Target: glutathione import ATP-binding protein GsiA from Hyphomicrobiales.

Target sequence: MPGRAEGGVPERRPPAIGENQAPRLGRDIGFVFQDPSSSLDPVMPVGKQIAEVARTHLELTWPEAFAKAKTLLQRVRLPDPDSALRAYPHQLSGGQKQRVAIAAAIAAGPRLLIADEATSALDTIVQAEIVALIRGLVAEDGMTLIFISHDIALAASLADRIAVLRHGELVELGETRRLIEAPRHAYTRALLDAHLGLDAKPLLDRQGASA

Starting minibinder: QNYPIYNSIKIKGIEFRVNDDGSESLILIFDDTDDEEDKLLAEVMASIVKDVVLSVFGEDIDVEVEFR

Folding the sequences together gives this model.
């Protein structure tokens, strides 16, 4: 069955026996969008949305899937997970919706997480909390992370690989450490210099912003 | 001197498709636009995702862009 365009929650049929030698994309890749409404159904409780991802890709029973959804809500640090399971997206703050969207994105145990401007709509305090959350989840689950952001220093604190885009072109792509320590493109160096004006050790845990 | 920032277009949604030959495609869905820079950015994003999927999973999949 082909996938459906329902604003971000993937759906696909299981492949026929013997026909699929590749990892299933909906299980193996998680997406976090800038606007969590791109991945959340406004008329479904968030607990069921998370449970459906887990049930579909991990072949769980409904009780198992809801238990996993509760655990995921705890992992993303929503208060009162039992109450949160029953909440609709409109009952949550923007930061809470983003935490739910992250929980849904990792519910199938993906090997790759892609976060597209995942903190840019949040205030500075909530942004720091979401950054710390993503870092912890990526480390705990052993995921590869691509973090797309206009804030290169923030992305460097999170991601294994960084892509730098300018005016519709990819100017640099590489492992985070290399890109920070030895940027190859002048635009990348300018972003690092402008953003880090001063050495921001707690942000990057590196030797500084030198190119 | 004014440093241009990365002009991030927003991914509106994603879609997974199983093709007739059993292979899989990933569709990145963006808001409709007349801006050619936005269209170029979307294609660059698709190319990056394709490269990373190949690197992580060893699979060369189709990553397509749609504007809706």
């Amino acid at each position: 069955m082909p996938g459906r365009a329902e604003g971000g929650v993937p759906e696909r049929r299981p492949p026929a026996i013997g026909e699929n030698q590749a990892p299933r994309l909906g299980r193996d890749i998680g997406f976090v969008f800038q606007d969590p409404s791109s991945s959340l159904d406004p008329v479904m409780p968030v607990g069921k949305q998370i449970a459906e991802v887990a049930r579909t890709h991990l072949e769980l029973t409904w009780p198992e899937a809801f238990a996993k959804a509760k655990t995921l809500l705890q992992r993303v640090r929503l208060p009162d997970p039992d109450s949160a399971l029953r909440a609709y997206p409109h009952q949550l703050s923007g930061g809470q919706k983003q935490r739910v969207a992250i929980a849904a994105a990792i519910a199938a145990g993906p090997r790759l997480l892609i976060a597209d401007e995942a903190t840019s709509a949040l205030d500075t305090i909530v942004q720091a909390e979401i950054v710390a959350l993503i870092r912890g989840l990526v480390a705990e689950d052993g995921m590869t992370l691509i973090f797309i952001s206009h804030d290169i220093a923030l992305a460097a604190s999170l991601a294994d690989r960084i892509a730098v885009l300018r005016h519709g072109e990819l100017v640099e792509l590489g492992e985070t450490r290399r890109l920070i320590e030895a940027p190859r493109h002048a635009y990348t160096r300018a972003l690092l210099d402008a953003h880090l004006g001063l050495d921001a050790k707690p942000l990057l845990d590196r030797q500084g912003a030198s190119a | 001197q004014n440093y241009p920032i990365y002009n991030s277009i927003k991914i509106k949604g994603i879609e997974f498709r199983v093709n007739d030959d059993g292979s899989e495609s990933l569709i990145l869905i963006f808001d409709d636009t007349d801006d050619e820079e936005d269209k170029l950015l979307a294609e660059v994003m698709a190319s990056i995702v394709k490269d990373v999927v190949l690197s992580v999973f060893g699979e060369d999949i189709d990553v397509e862009v749609e504007f809706r």

All structures here, and all verdicts on whether a mutation helps binding, are computed rather than measured.

## Variant 1: P4V

Summary for P4V: a large predicted setback. In the starting design, P4 in the binder's first strand makes a backbone hydrogen bond to target Y187. With valine there, the binder cannot be placed reliably on the target, so there are no new contacts to explain the loss. The starting design is kept.

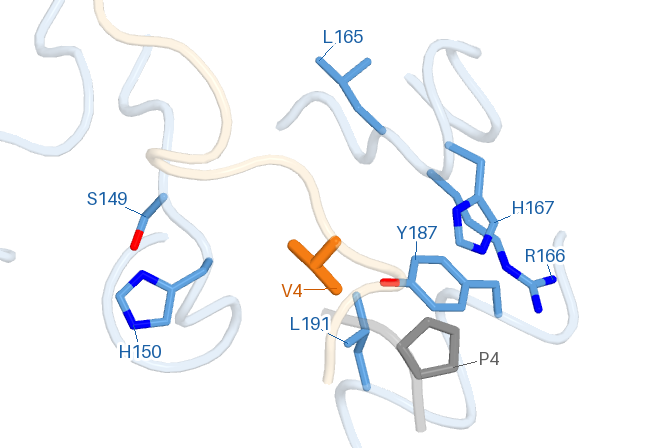
P4V laid onto the earlier pose, with the old side chain gray, the new one orange, and target residues including H150, L165 and Y187 blue. The close-ups each come from a single predicted structure, whose polar contacts are dashed; the text goes by what most predictions agree on, which may be fewer bonds.

## Variant 2: Y3F/N7E

Y3F/N7E in the binder strengthens predicted binding to the target. The pose shifts, and position 3 in the first strand trades target A190 for L191 and A194, a nonpolar patch that should suit a ring without a hydroxyl. Binder loop residue 7, previously without a steady partner, now grazes target H167, while binder V44 loses target L170. This comparison cannot separate the mutations, and both are carried forward.

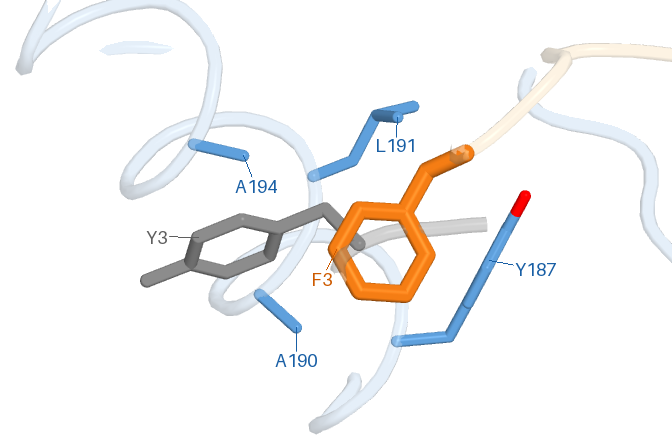
Y3F with target Y187, A190, L191 and A194, the old binder laid onto the new pose.

## Variant 3: V44F

V44F is predicted to weaken binding. V44, on the binder's helix, lies against target L165 and E169; phenylalanine keeps L165 and swaps E169 for L170. The pose shifts, and binder K10 gains a hydrogen bond to target Q34 while binder E24 meets target R24. Despite these additions, the ring may be too bulky for the helix to sit well. Valine stays.

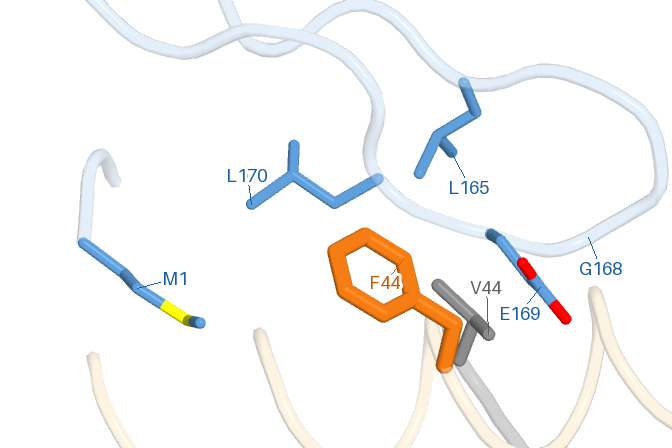
V44F with target L165, G168, E169 and L170.

## Variant 4: F57D

In silico, the F57D variant's affinity falls far below that of the best design so far. F57 on the binder's helix rests against target D28, I29, R111 and L112, whereas the aspartate variant has no dependable pose. The likely causes are lost nonpolar contact and a negative charge placed near target D28. F57 is retained.

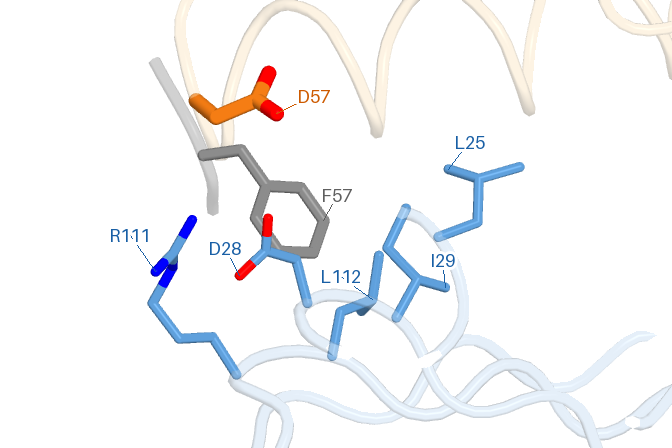
F57D with target D28, I29, R111 and L112.

## Variant 5: F3Y

For predicted binding to the target, F3Y is roughly neutral. The restored tyrosine gives up target L191 and A194 without finding a steady partner, the pose shifts, and binder V56 loses its backbone hydrogen bond to target R111. Since this variant differs from the start only by N7E, that mutation probably accounts for the earlier gain. The Y3F/N7E design remains the best so far.

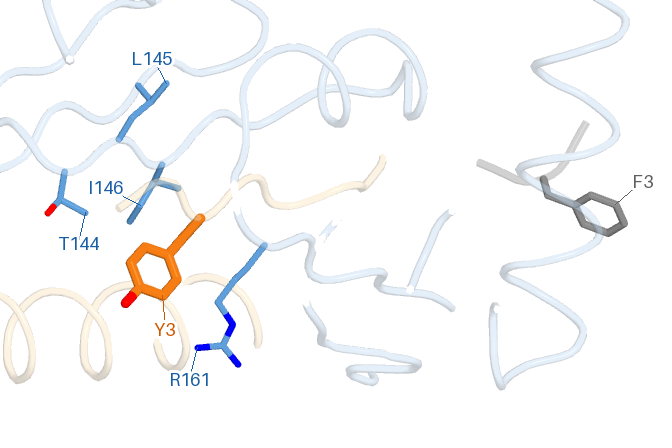
F3Y with target T144, L145, I146 and R161, the old binder laid onto the new pose.

## Variant 6: F16L

The F16L variant's modelled affinity is lower than that of the best design so far. F16, in the binder's second strand, covers target L25 and G26; leucine touches P23 and L25 in a shifted pose. It may fit this surface less well than the flat ring, and its side chain cannot offer hydrogen bonds in exchange. The mutation is dropped.

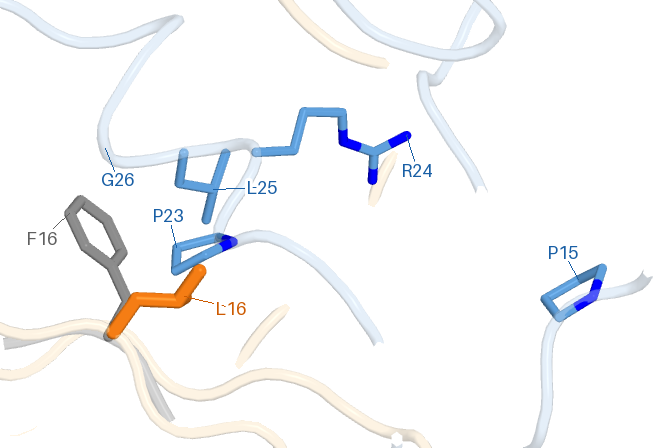
F16L with target P23, R24, L25 and G26.

## Variant 7: I11K

Summary for I11K: a predicted setback. Binder loop residue I11 nestles against target F33 and D116 and makes a backbone hydrogen bond to D116. In the shifted pose, lysine only brushes these residues and forms no salt bridge with the aspartate. The site seems to prefer a branched nonpolar side chain despite the nearby charge, and I11 stays.

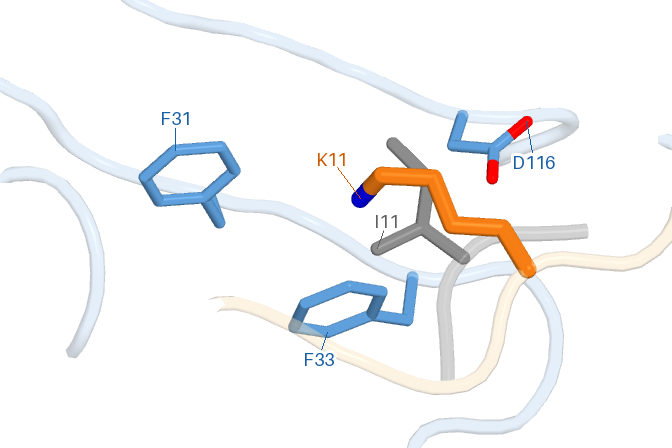
I11K with target F31, F33 and D116.

## Variant 8: P4F

P4F in the binder greatly strengthens predicted binding. Where proline made a backbone hydrogen bond to target Y187, phenylalanine settles among target F147, S149, I152, L154, A155 and I162, and its backbone pairs with those of R161 and A163. As the pose shifts, binder Q1 reaches target D160 and R161, binder N2 hydrogen-bonds to the backbone of target L145, and binder V52 loses target L112.

Replacing proline frees a backbone NH for strand pairing. Valine did that too and fared badly, so the large ring filling a mostly hydrophobic pocket is probably decisive. P4F is carried forward with Y3F/N7E.

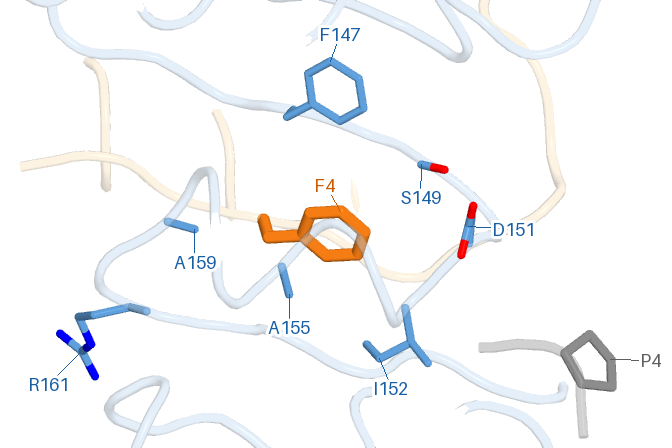
P4F with target F147, S149, I152, A155 and R161, the old binder laid onto the new pose.

## Variant 9: Y6S

Y6S has little effect on predicted binding. Y6, in the binder's first strand, contacts target H150, I152, V164 and L191 and pairs with the backbones of A163 and L165. Serine loses the ring's contacts but still hydrogen-bonds to both backbones. Binder S8 gains target D116 and E117, while binder E7, L41 and V44 lose some contacts. The retained and added hydrogen bonds may offset the missing ring. Y6 is kept.

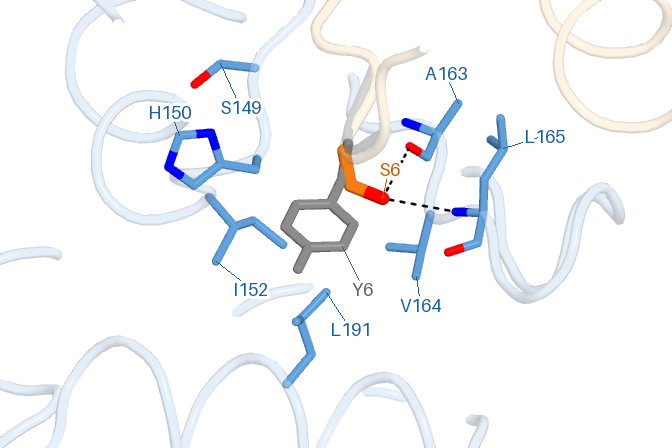
Y6S with target H150, I152, A163, V164, L165 and L191.

## Variant 10: F3Y/V18E

In silico, affinity drops sharply for F3Y/V18E relative to the best design so far. Binder F3 now lies against target T144, I146 and R161 and pairs with the backbones of L145 and F147; binder V18 has no steady target partner. The variant yields no reliable pose. Glutamate might disturb the binder's own fold, but F3Y was tolerated only in an earlier pose, so either could be responsible. Neither is kept.

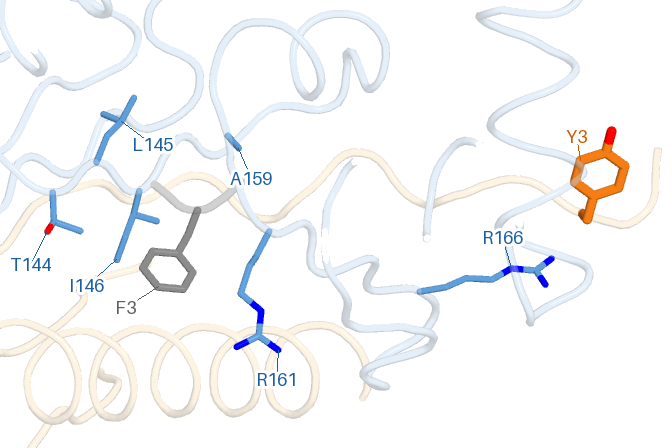
F3Y laid onto the earlier pose, with target T144, L145, I146 and R161.

## Variant 11: L41F/F57T

For predicted binding, L41F/F57T is highly detrimental. On the binder's helix, position 41 moves from target L165, R166 and G168 to R161 and L173, while threonine holds none of F57's contacts with target D28, I29, R111 and L112. The pose shifts, and binder Q1 and N2 lose contacts too. The result echoes F57D, though added bulk at 41 may contribute. Both mutations are discarded.

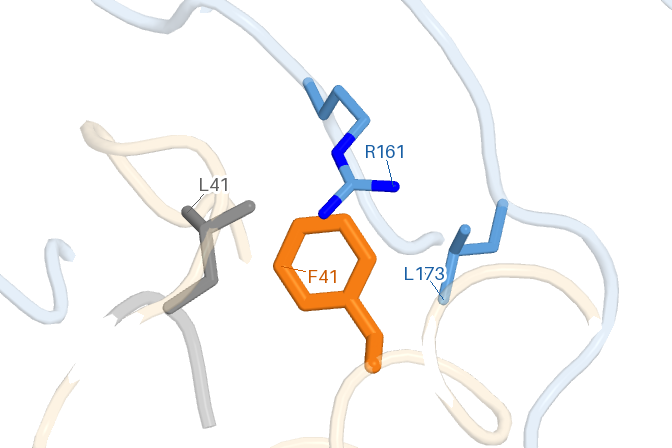
L41F with target R161 and L173, the old binder laid onto the new pose.

## Variant 12: F16L/V56H

Compared with the best design so far, F16L/V56H has much lower expected affinity. The binder adopts a different pose, and position 16 loses target L25 and G26. Binder V56 touched target R111 and T144, with a backbone hydrogen bond to R111; histidine instead meets target F33. F16L was already unfavorable alone, and a larger, more polar residue at 56 may add to the harm. Neither is adopted.

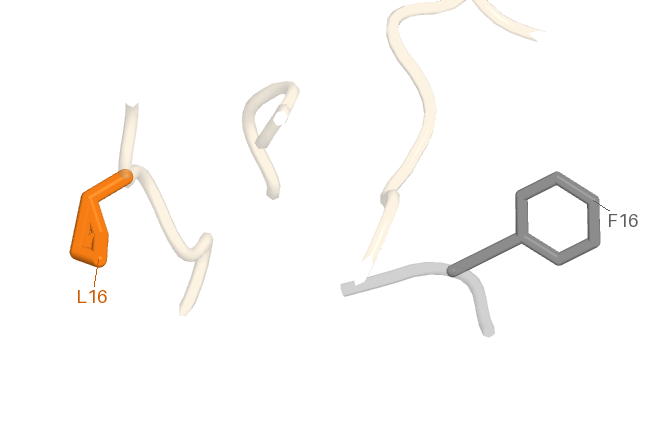
F16L, the old binder laid onto the new pose, with no target residue near enough to draw.

## Variant 13: Y6I/V18E

Summary for Y6I/V18E: a major computed setback. In a different pose, binder residue 6 keeps target I152 but loses H150, V164 and L191, and its backbone pairs with S149 instead of A163 and L165. Binder residue 18 has no steady target contact before or after. V18E again accompanies a large loss, which suggests an effect on the binder's fold without isolating it. Both are dropped.

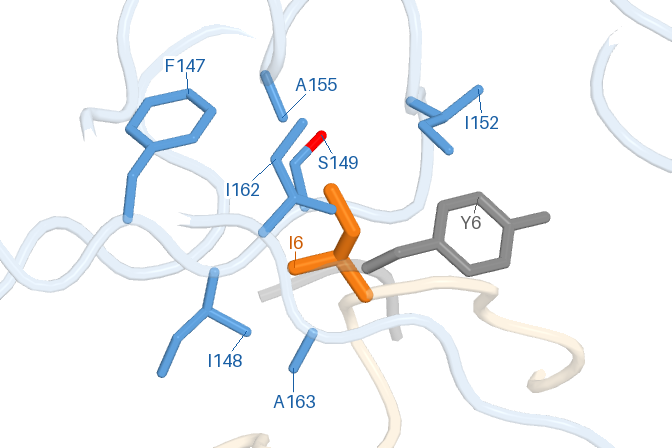
Y6I with target F147, S149, I152 and A163.

## Variant 14: E7Y/D20F

E7Y/D20F in the binder severely weakens predicted binding. Binder E7 pairs with the backbone of target S149 and leans on L165, while binder D20 has no lasting target contact. No trustworthy pose emerges for the variant. Replacing acidic loop residues with aromatic ones may alter the loops, but the blame cannot be divided. The design is unchanged.

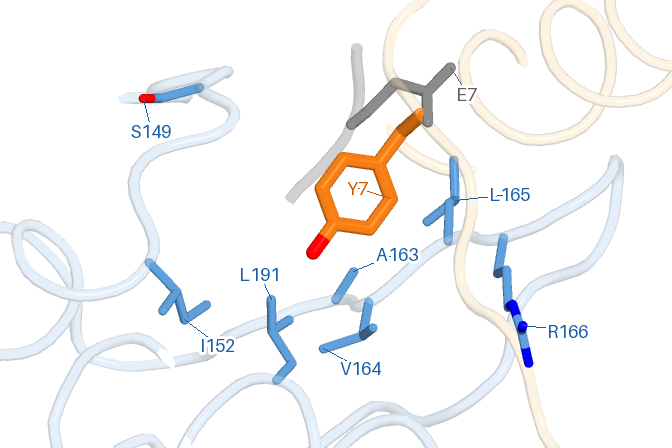
E7Y laid onto the earlier pose, with target S149, I152 and L165.

## Variant 15: F16Q/D20W

F16Q/D20W leaves predicted binding about the same. In place of the ring's contacts with target L25 and G26, glutamine lies along R24 and L25 and hydrogen-bonds to the backbones of P23 and L25. These bonds, unavailable to a leucine side chain, may compensate for the ring. Binder I11 and I14 gain target F31 and L25, respectively, while binder E24 loses its hold on L25. Position 20 still has no steady target partner. Neither mutation is carried forward.

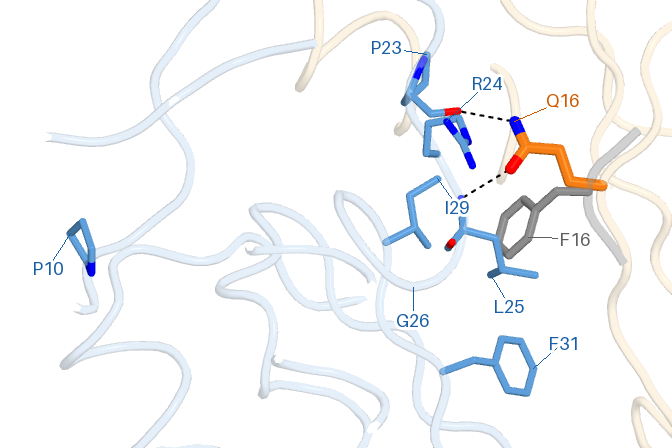
F16Q with target P23, R24, L25 and G26.

## Variant 16: Y6M/E15F

In silico, the Y6M/E15F variant's affinity declines steeply from the best design so far. Methionine preserves tyrosine's contacts with target H150, I152, V164 and L191, along with the backbone pairing. Binder residue 15 has no steady target contact in either form, and the only loss is between binder Q1 and target R161. The contacts do not explain so large a drop. Both mutations are rejected.

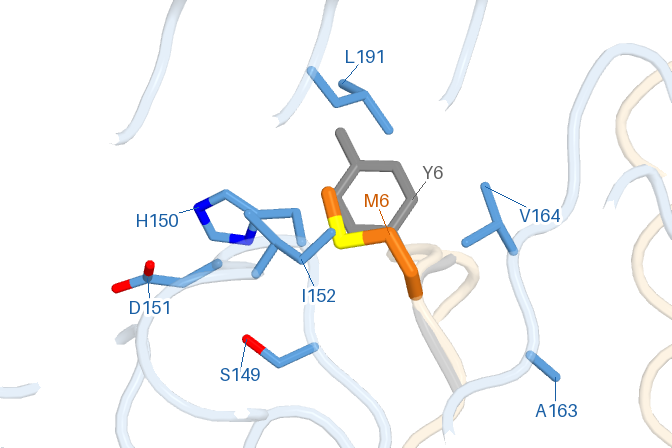
Y6M with target H150, I152, V164 and L191.

## Variant 17: S55E

For modelled binding, S55E is essentially neutral. S55 on the binder's helix has no steady target partner, whereas glutamate forms a salt bridge with target R161. Binder F16 also gains target P23, and binder E37 hydrogen-bonds to target H167. The new charge pair may barely repay the cost of shedding water. Serine stays.

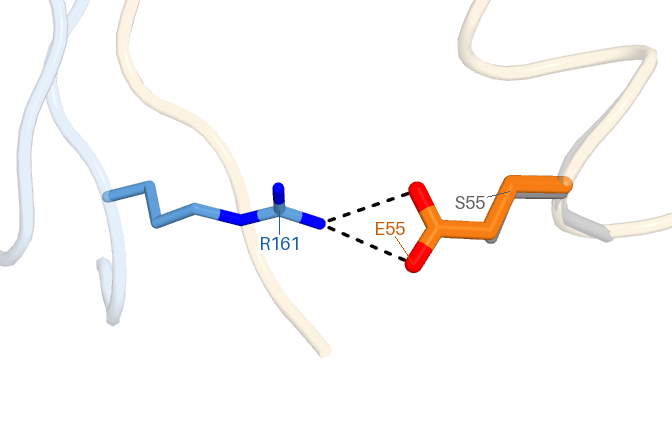
S55E with target R161.

## Variant 18: Q1Y

The Q1Y variant's predicted affinity is far lower than that of the best design so far. Q1, at the binder's N terminus, sits against target D160 and R161; tyrosine instead meets target Y187 in a different pose. A slender polar side chain may suit that charged spot better than a ring. Q1 is kept.

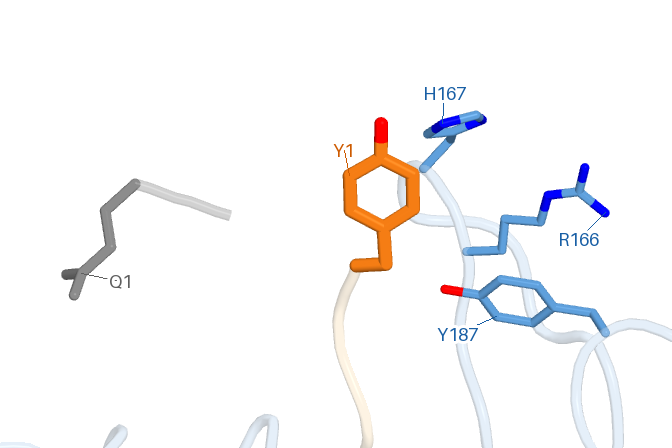
Q1Y with target R166, H167 and Y187, the old binder laid onto the new pose.

## Resulting design

The overall best is variant 8, which carries Y3F/P4F/N7E. It is predicted to bind far better than the start, with a confidently modelled interface.

Final sequence: QNFFIYESIKIKGIEFRVNDDGSESLILIFDDTDDEEDKLLAEVMASIVKDVVLSVFGEDIDVEVEFR

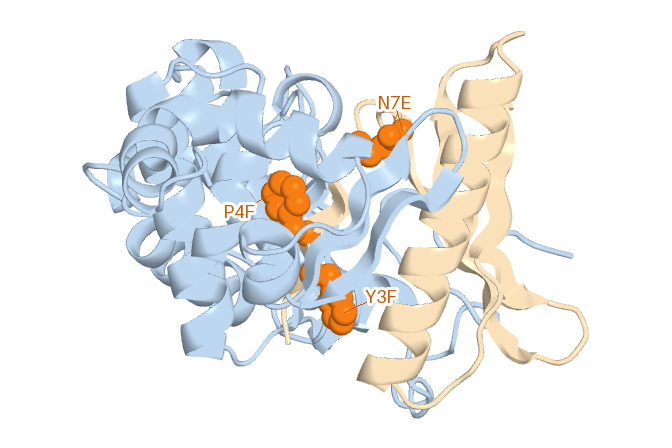
The whole final complex, with the target pale blue, the binder pale orange and the side chains changed from the start as orange spheres.

## What this target wants from a binder

The predictions favor a binder whose residues 2 to 7 pair, backbone to backbone, with target L145 to S149 on one side and D160 to L165 on the other. The clearest gain comes from phenylalanine at binder position 4, in the pocket around target F147, I152 and I162. Glutamate at binder position 7 appears helpful, and position 6 accepts tyrosine or serine.

Elsewhere, they favor an aromatic residue at binder position 57 against target I29 and L112, a branched nonpolar one at 11 beside target F33, and a compact one at 44 near target L165. Binder position 16 seems to need either a ring against target L25 and G26 or a side chain that hydrogen-bonds to the nearby backbone. Glutamine suits position 1.

The predictions argue against proline or valine at binder position 4, aspartate at 57, lysine at 11, leucine at 16, and rings at 1 or 44. V18E and the other mutations seen only in losing pairs are suspect but not individually shown to be harmful. Extra contacts, even a salt bridge, do not necessarily improve predicted binding.